# Reading a minibinder interface with MraZ, variant by variant

Our target is the transcriptional regulator MraZ from Mycoplasmopsis synoviae.

Target sequence: MVFGQQLRNLDEKNRIALPPAFKNKLVEPLYLTIGFDGQADLRSEKEFEKFSAFLDQKNPFDAKIRQIKRQINSNTFEITLDKQGRITIPARIMQWIFAGEELGKEIYFVGAKDYVEIWSKSKFEALNEKVTPVGLEKLVEQAYNEK

Starting minibinder: NLAEVREAIETAKSGINFLQLLIEVLQESGEDNSAKIAKARENLGAHQRQLARLRREERRAEREDRRNQ

Backbone model:
Amino acid sequence: MVFGQQLRNLDEKNRIALPPAFKNKLVEPLYLTIGFDGQADLRSEKEFEKFSAFLDQKNPFDAKIRQIKRQINSNTFEITLDKQGRITIPARIMQWIFAGEELGKEIYFVGAKDYVEIWSKSKFEALNEKVTPVGLEKLVEQAYNEK
Amino acid sequence: NLAEVREAIETAKSGINFLQLLIEVLQESGEDNSAKIAKARENLGAHQRQLARLRREERRAEREDRRNQ
């Protein structure tokens, strides 16, 4: 399981070192895909298969669901670590995570228990600025009551 | 260069289409997805602004390409 957040910088070739705490928990091959909130999601094969199975449970005859699944799959990349523990982020993923801003070099890796999220620094920090102790308490209450 | 800008344009169009579909699915689910829809709309706007910037860059790259021929 992976938790916490770590800021890292891309090099001139869009390579970035996976933090050791996350690298030690993720088993290659890894899969990187667009996320729903403006981030990208990095998963081991087992976790990607679970995510794919969840999508497959949706009604396959719904044309909009089929198109969403196709777009997720077409924006999914198999990722390998180099000898220095770096991944190369594909240009389409870079464009997704930096949408609405100039392409930057600063990336947050965020542990999401079973997978790792990849955020632009500015998007992740903007998300954190909106969370207050009171706001967080209300979000937890809402999630609990919606069970 | 011009080819890279044009590829980025197609990527932005694909992202816009994906977010439009996501919003429709969230609206049709019967669940209260207002926060998710608001985030998807914000993201959609970001991609639309990016597409506009890329189309301006394409025009500039086209002029440069003609001058270098």

All the structures and binding effects we discuss are computed by a prediction model, and none is measured at the bench.

## 1. K39N and Q50Y

Let's begin on the binder's second helix, where Lys39 grazes target Asp37, and Gln50 lies against target Gln95 and hydrogen-bonds to it. Together, K39N and Q50Y are predicted to be very harmful.

Asn39 keeps the light contact, but Tyr50 hardly reaches Gln95, and binder Ala8 loses its backbone hydrogen bond to that residue. A looser hold on Gln95 is the likely cost. The starting design remains our baseline, the best design so far.

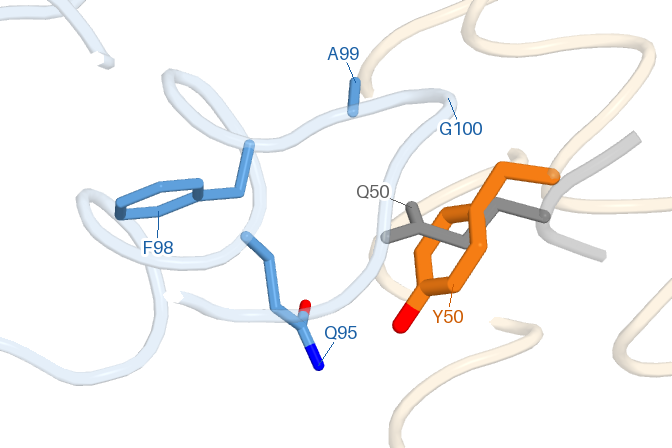
Q50Y near target Gln95, Ala99 and Gly100, with the old side chain in gray, the new one in orange and target residues in blue. In every panel, a dashed line is a polar contact in that particular model; the text follows the consensus of the predictions, so the two can differ.

## 2. H47M and Q50L

Here two polar binder residues become hydrophobic: His47, which rests on target Trp96 and Ala99, and Gln50, the partner of target Gln95. This variant is predicted to diminish binding sharply.

The binder cannot be placed reliably, so we have no new contacts to read. Losing the polar groups may matter, but we cannot separate the mutations.

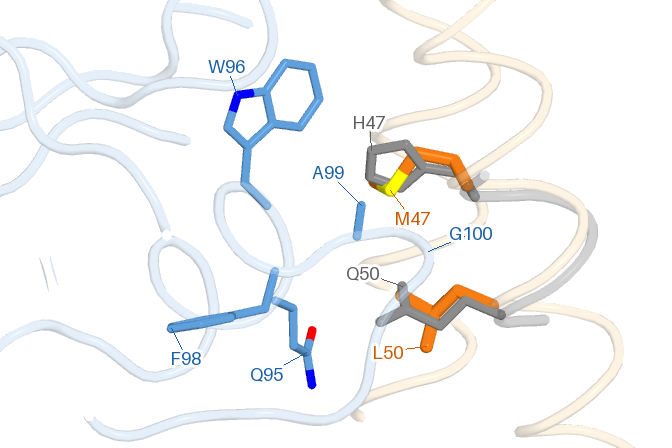
H47M and Q50L beside target Gln95, Trp96 and Ala99.

## 3. A12N and N43Y

Binder Ala12 just brushes target Gln95, while Asn43 sits loosely among target Asp37, Gly38, Trp96, Ala99 and Lys123. Enlarging both side chains is expected to hurt badly.

No trustworthy bound arrangement emerges. Perhaps a tyrosine ring is too bulky for a spot with so many neighbors, although A12N could also contribute.

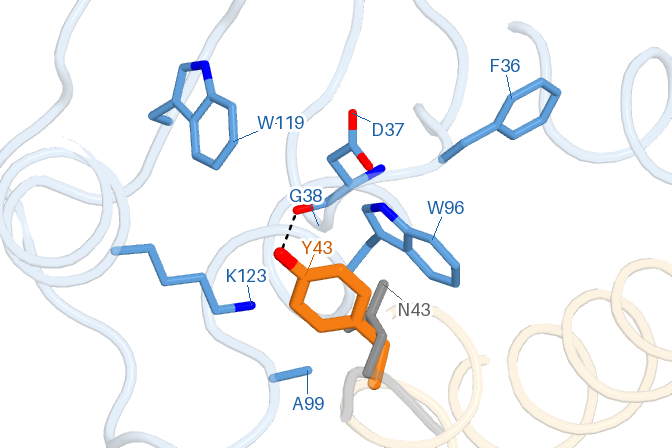
N43Y among target Asp37, Gly38, Trp96, Ala99 and Lys123.

## 4. I9V and N17Q

Now we move to the first helix, where Ile9 has no consistent target contact and Asn17 only skims target Gln71. The pair of mutations is predicted to be neutral, and we keep the baseline.

Val9 and Gln17 are as peripheral as the residues they replace, which probably explains the tolerance. Binder Ser14 picks up a hydrogen bond to Gln71, with no evident net benefit.

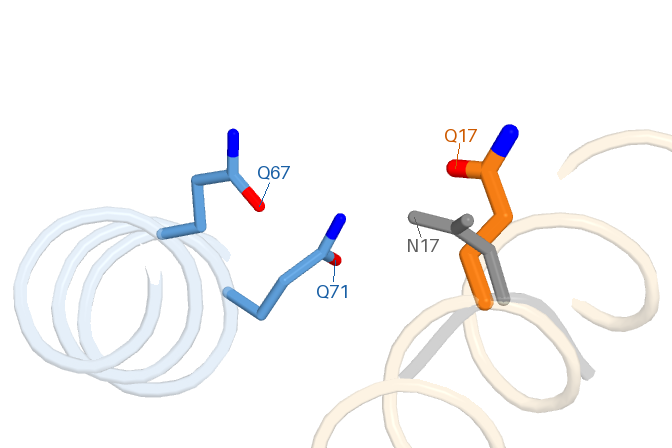
N17Q next to target Gln67 and Gln71.

## 5. S14H and A46I

This variant enlarges two small binder residues: Ser14, at the edge of target Gln71, and Ala46, which sits against target Ala99. It is predicted to be strongly deleterious.

The binder's position is too uncertain for us to assign contacts. A branched isoleucine might crowd Ala99, or histidine might fit poorly at position 14.

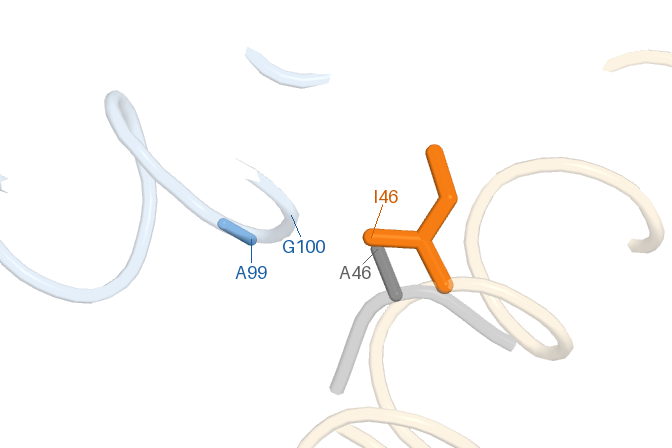
A46I facing target Ala99 and Gly100.

## 6. H47Q

Next comes a single mutation, in which binder His47, lying on target Trp96 and Ala99, becomes glutamine. On this baseline, it is expected to hurt a great deal.

Gln47 makes only glancing contact with either residue, and a new hydrogen bond from binder Ser14 to target Gln71 does not compensate. We can infer that this particular baseline depends on the packing of the histidine ring.

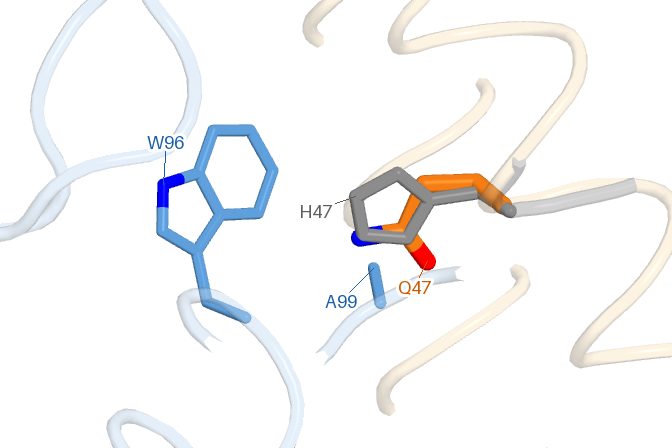
H47Q alongside target Trp96 and Ala99.

## 7. E28L and E42D

Consider two of the binder's acids. Glu28 forms a salt bridge with target Lys64, and Glu42 lightly touches target Lys130. Making them leucine and aspartate is predicted to be harmful.

Leu28 still leans on Lys64 but cannot pair with its charge, and the shorter Asp42 has no lasting target contact. Weaker attraction to these lysines is a plausible explanation.

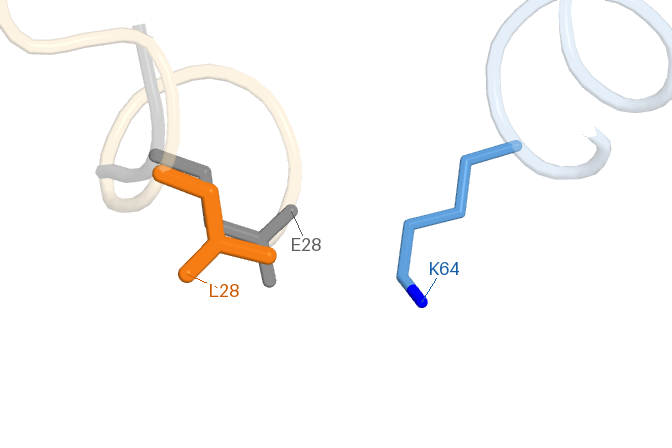
E28L beside target Lys64.

## 8. K39Y and R53P

Both of these binder positions make faint contacts, Lys39 with target Asp37 and Arg53 with target Gly100 and Glu101. The variant is predicted to diminish binding greatly.

Tyr39 actually gains packing against Asp37 and a hydrogen bond to its backbone. But Pro53 has no stable contact, and binder Gln50 stops packing against target Gln95. Proline lacks the backbone hydrogen a helix needs, so a distorted second helix is a reasonable suspect.

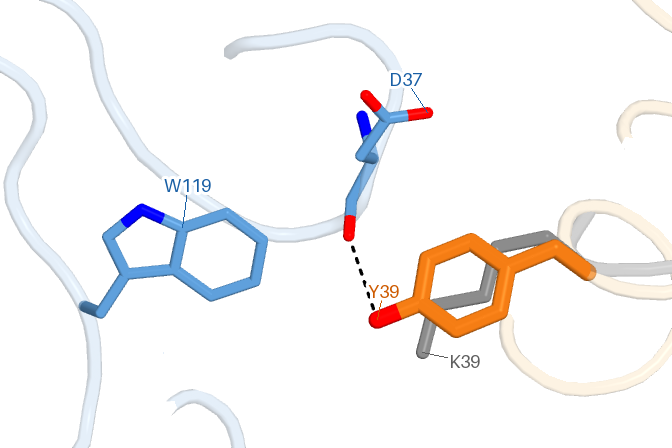
K39Y near target Asp37 and Trp119.

## 9. F18L and L54Y

Binder Phe18 nestles among target Ile34, Phe36, Gln71, Ile72 and Trp96, whereas Leu54 scarcely reaches target Gln95. Changing both is predicted to be harmless, though no improvement, so the baseline stands.

Leu18 occupies much the same patch, touching target Phe36, Ile68, Gln71 and Trp96, and Tyr54 settles against Gln95. Binder Ser14, Asn43 and Gln50 also gain hydrogen bonds. Either leucine is an adequate hydrophobic substitute, or these gains mask its cost.

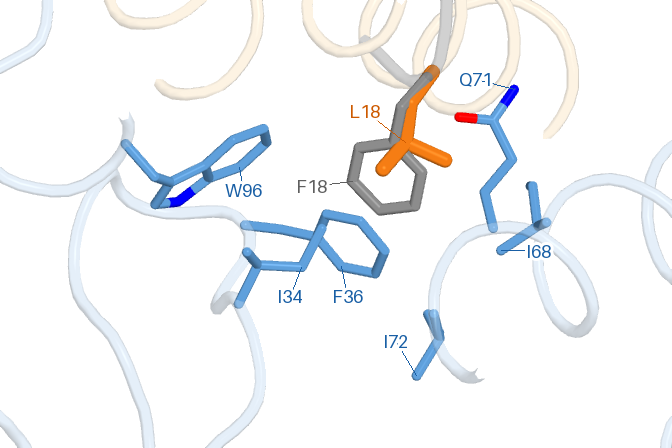
F18L among target Ile34, Phe36, Ile68, Gln71, Ile72 and Trp96.

## 10. H47L and R53H

We return to binder His47, on target Trp96 and Ala99, this time with Arg53, which skirts target Gly100 and Glu101. Leucine and histidine in their places are predicted to be highly deleterious.

There is no dependable model of the complex. Hydrophobicity alone may not substitute for the shape of His47, but R53H clouds that reading.

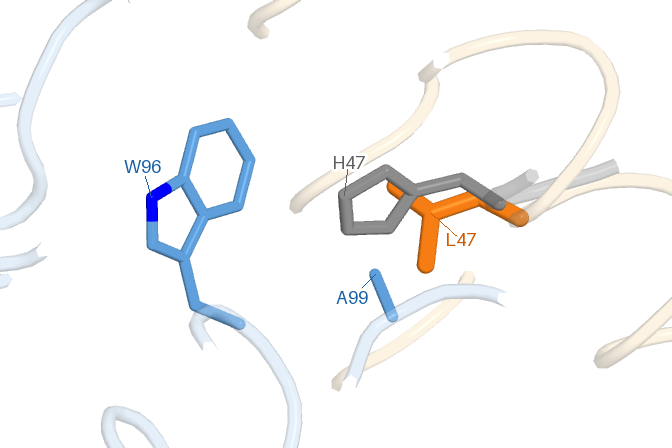
H47L next to target Trp96 and Ala99.

## 11. N17Q and H47Q

What happens when two familiar mutations meet? Binder Asn17 grazes target Gln71, His47 rests on target Trp96 and Ala99, and both become glutamine. The combination is expected to hurt severely.

Gln17 stays marginal, while Gln47 packs against Ala99 but no longer against Trp96. Apparently nothing in this variant makes up for the missing ring.

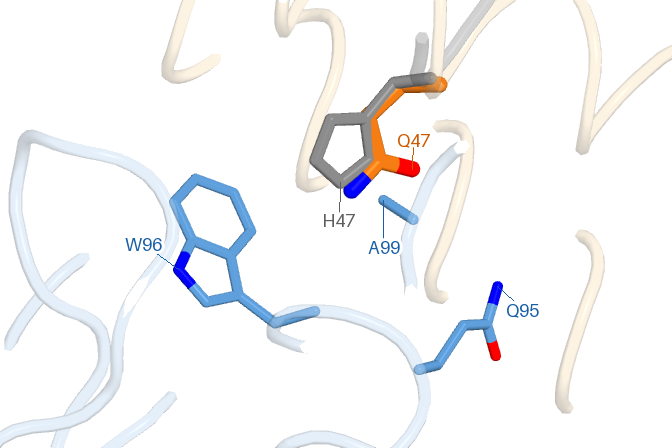
H47Q with target Gln95, Trp96 and Ala99.

## 12. K39Y and H47F

Now aromatic rings replace binder Lys39, just within reach of target Asp37, and His47, against target Trp96 and Ala99. This is predicted to be very harmful.

The binder finds no convincing placement, so contacts cannot tell us why. Phenylalanine lacks histidine's polar nitrogens, which may matter, but K39Y is never tested alone and could share the blame.

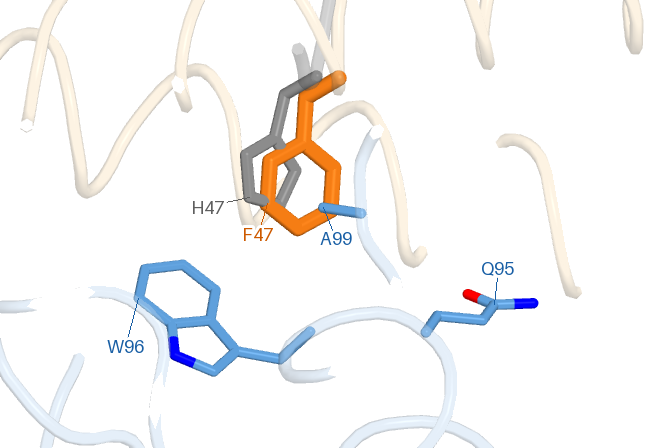
H47F near target Gln95, Trp96 and Ala99.

## 13. L19Y

Back on the first helix, binder Leu19 packs against target Trp96. A tyrosine here is predicted to boost binding, and L19Y enters the baseline.

Tyr19 keeps Trp96, adds packing against target Phe36, and hydrogen-bonds to the backbone of target Phe36 and Gly38. Binder Asn43 also bonds to the backbone of target Asp37. Tyrosine seems to suit both surfaces, offering a ring to the aromatics and a hydroxyl to the loop. That apparently outweighs binder Gln50 losing its packing on target Gln95, and binder Glu28 approaching the like charge of target Asp62.

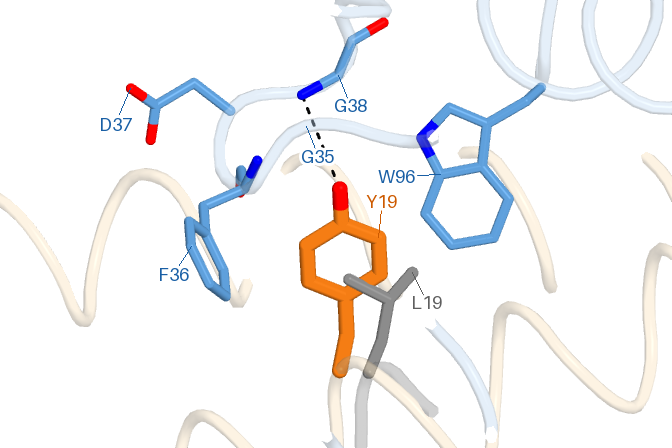
L19Y beside target Phe36, Gly38 and Trp96.

## 14. Y19L and K39A

This variant turns the loop-bound Tyr19 back into leucine and trims binder Lys39, which now lies against target Asp37. It is predicted to be deleterious, so Tyr19 stays.

Leu19 holds only target Trp96, Ala39 hardly meets Asp37, and the hydrogen bonds from binder positions 19 and 43 to the loop disappear. This supports our reading of the tyrosine, although K39A may add to the loss.

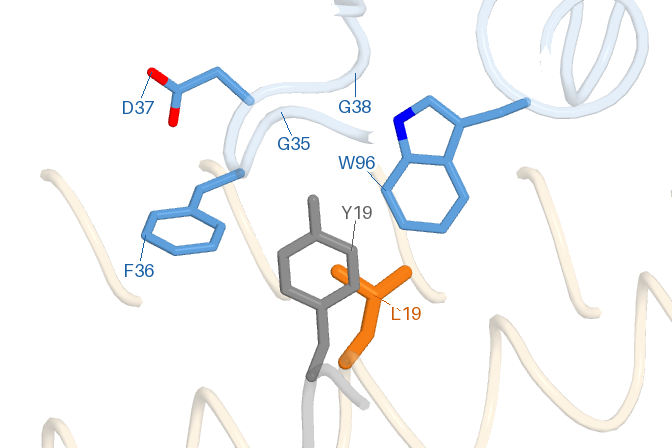
Y19L with target Phe36, Gly38 and Trp96.

## 15. N43Q

Binder Asn43 hydrogen-bonds to the backbone of target Asp37, and glutamine extends its side chain by one carbon. The mutation is predicted to be neutral and is not carried forward.

Gln43 trades that bond for packing against target Asp37 and Gly38. Binder Tyr19 shifts a hydrogen bond from target Gly38 to Gly35, while binder Leu22 and Lys39 lose packing on the loop. Gains and losses seem to cancel.

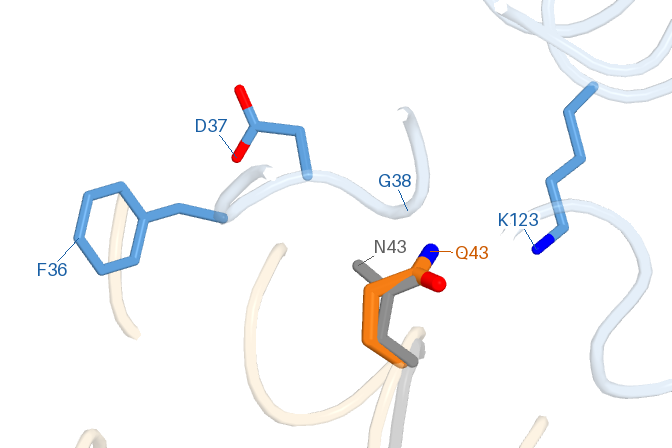
N43Q near target Phe36, Asp37, Gly38 and Lys123.

## 16. S14D and H47Q

Here binder Ser14, which skims target Gln71, becomes aspartate, and His47, on target Trp96 and Ala99, becomes glutamine. The pair is predicted to be beneficial, and both mutations join the baseline.

Asp14 forms a salt bridge with target Arg92. Binder Thr11 gains a hydrogen bond to that arginine, and Gln50 gains one to the backbone of target Gly100. Gln47 itself touches its neighbors only lightly. Notice how context matters: the new links, along with Tyr19, may make the histidine dispensable, but we cannot credit either mutation alone.

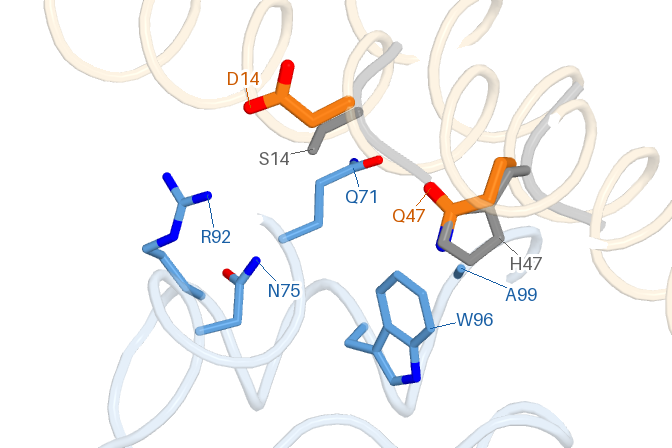
S14D and H47Q with target Gln71, Arg92, Trp96 and Ala99.

## 17. D14F and E24Y

Two binder acids now become aromatic: Asp14, paired with target Arg92, and Glu24, resting against target Lys64. The variant is predicted to diminish binding steeply.

Phe14 contacts target Ile34, Gln71, Asn75, Arg92 and Trp96, and Tyr24 keeps Lys64 while hydrogen-bonding to target Asp62. Yet the salt bridge is gone, binder Thr11 lets go of Arg92, and Ala8 loses its bond to target Gln95. The added bulk may displace the early turns of the first helix.

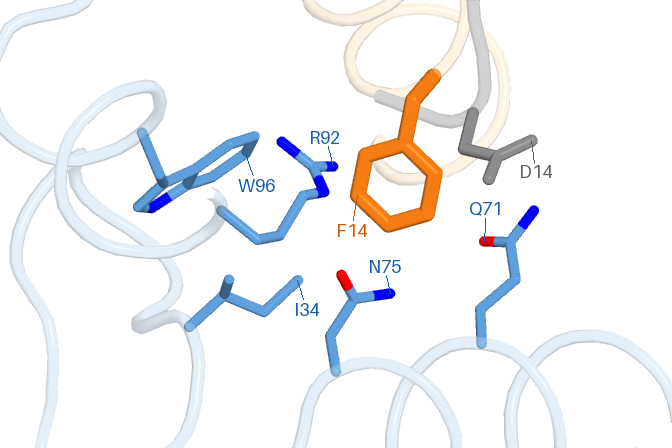
D14F among target Ile34, Gln71, Asn75, Arg92 and Trp96.

## 18. T11F and Q50T

Binder Thr11 hydrogen-bonds to target Arg92 and packs against it and Gln95. Binder Gln50 touches target Gln95 and Ala99 and bonds to the backbone of Gly100. Together, T11F and Q50T are expected to help, and we carry both forward.

Phe11 spreads across target Asn75, Arg92, Gln95 and Trp96. Thr50 preserves the Gln95 and Gly100 contacts, and binder Arg49 now rests on Gly100. Broader packing plausibly repays the loss of both the Thr11 hydrogen bond and the Asp14 salt bridge, though each mutation's share is unknown.

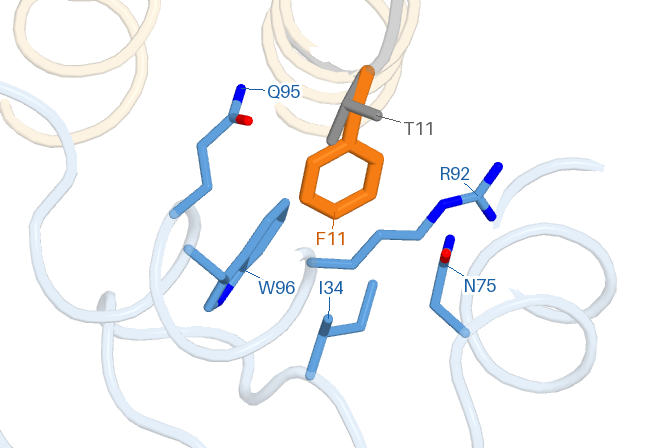
T11F facing target Asn75, Arg92, Gln95 and Trp96.

## 19. F11D

Binder Phe11, covering target Asn75, Arg92, Gln95 and Trp96, becomes a small acid. This is predicted to be harmful, and the baseline keeps its phenylalanine.

Asp11 packs only against Arg92, without forming a salt bridge. Binder Ala8 and Asp14 lose their backbone hydrogen bonds to target Gln95 and Gln71, and new bonds from binder Gln47 and Asn17 to those residues do not compensate. Covering this surface appears to matter more than offering an opposite charge.

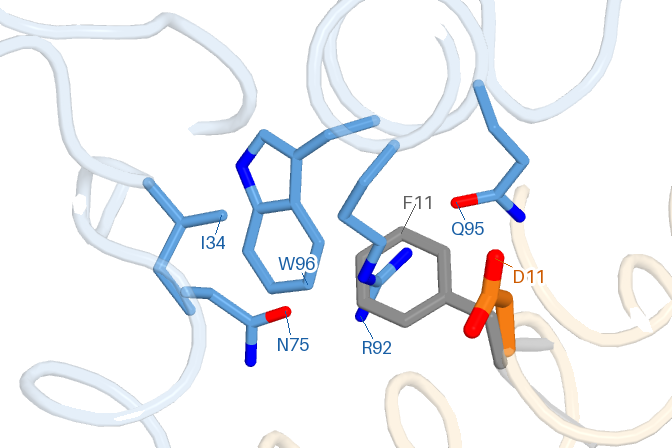
F11D beside target Asn75, Arg92, Gln95 and Trp96.

## What MraZ wants from a binder

The best design is variant 18, carrying T11F, S14D, L19Y, H47Q and Q50T. It is predicted to bind far better than the start, with a confidently modelled interface.

Final sequence: NLAEVREAIEFAKDGINFYQLLIEVLQESGEDNSAKIAKARENLGAQQRTLARLRREERRAEREDRRNQ

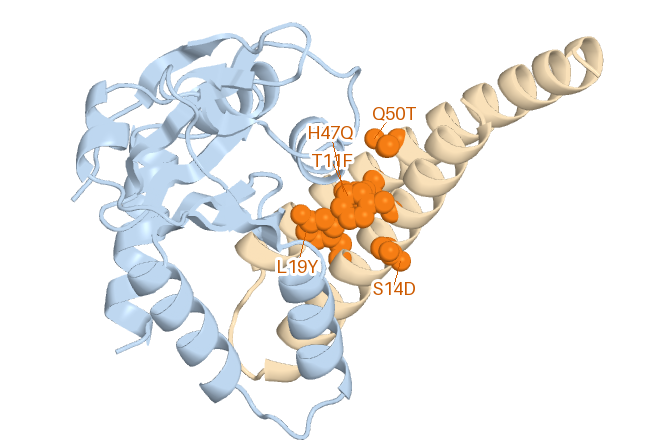
The final complex, with the target in pale blue, the binder in pale orange and side chains that differ from the start as orange spheres.

So what do the predictions favor? On the binder's first helix, they favor hydrophobic side chains around target Trp96: phenylalanine at 11, phenylalanine or perhaps leucine at 18, and tyrosine at 19, whose hydroxyl reaches the backbone of the target's Phe36 loop. Binder Leu21, Leu22 and Val25 extend this face toward target Ile65 and Ile68, though they are never varied. Position 14 seems to suit a small polar or acidic residue.

The second helix appears to need a close, mostly polar fit, with an amide at 43 by target Asp37, a small residue at 46 against target Ala99, and threonine or glutamine at 50 between target Gln95 and Gly100. Binder glutamates at 28 and 42 pair with target Lys64 and Lys130.

The predictions argue against aspartate at 11 and against replacing His47 without support elsewhere. More tentatively, because these mutations come in pairs, they disfavor bulky residues at 14 and 46, tyrosine at 43 or 50, giving up the lysine-facing glutamates, and proline within the second helix.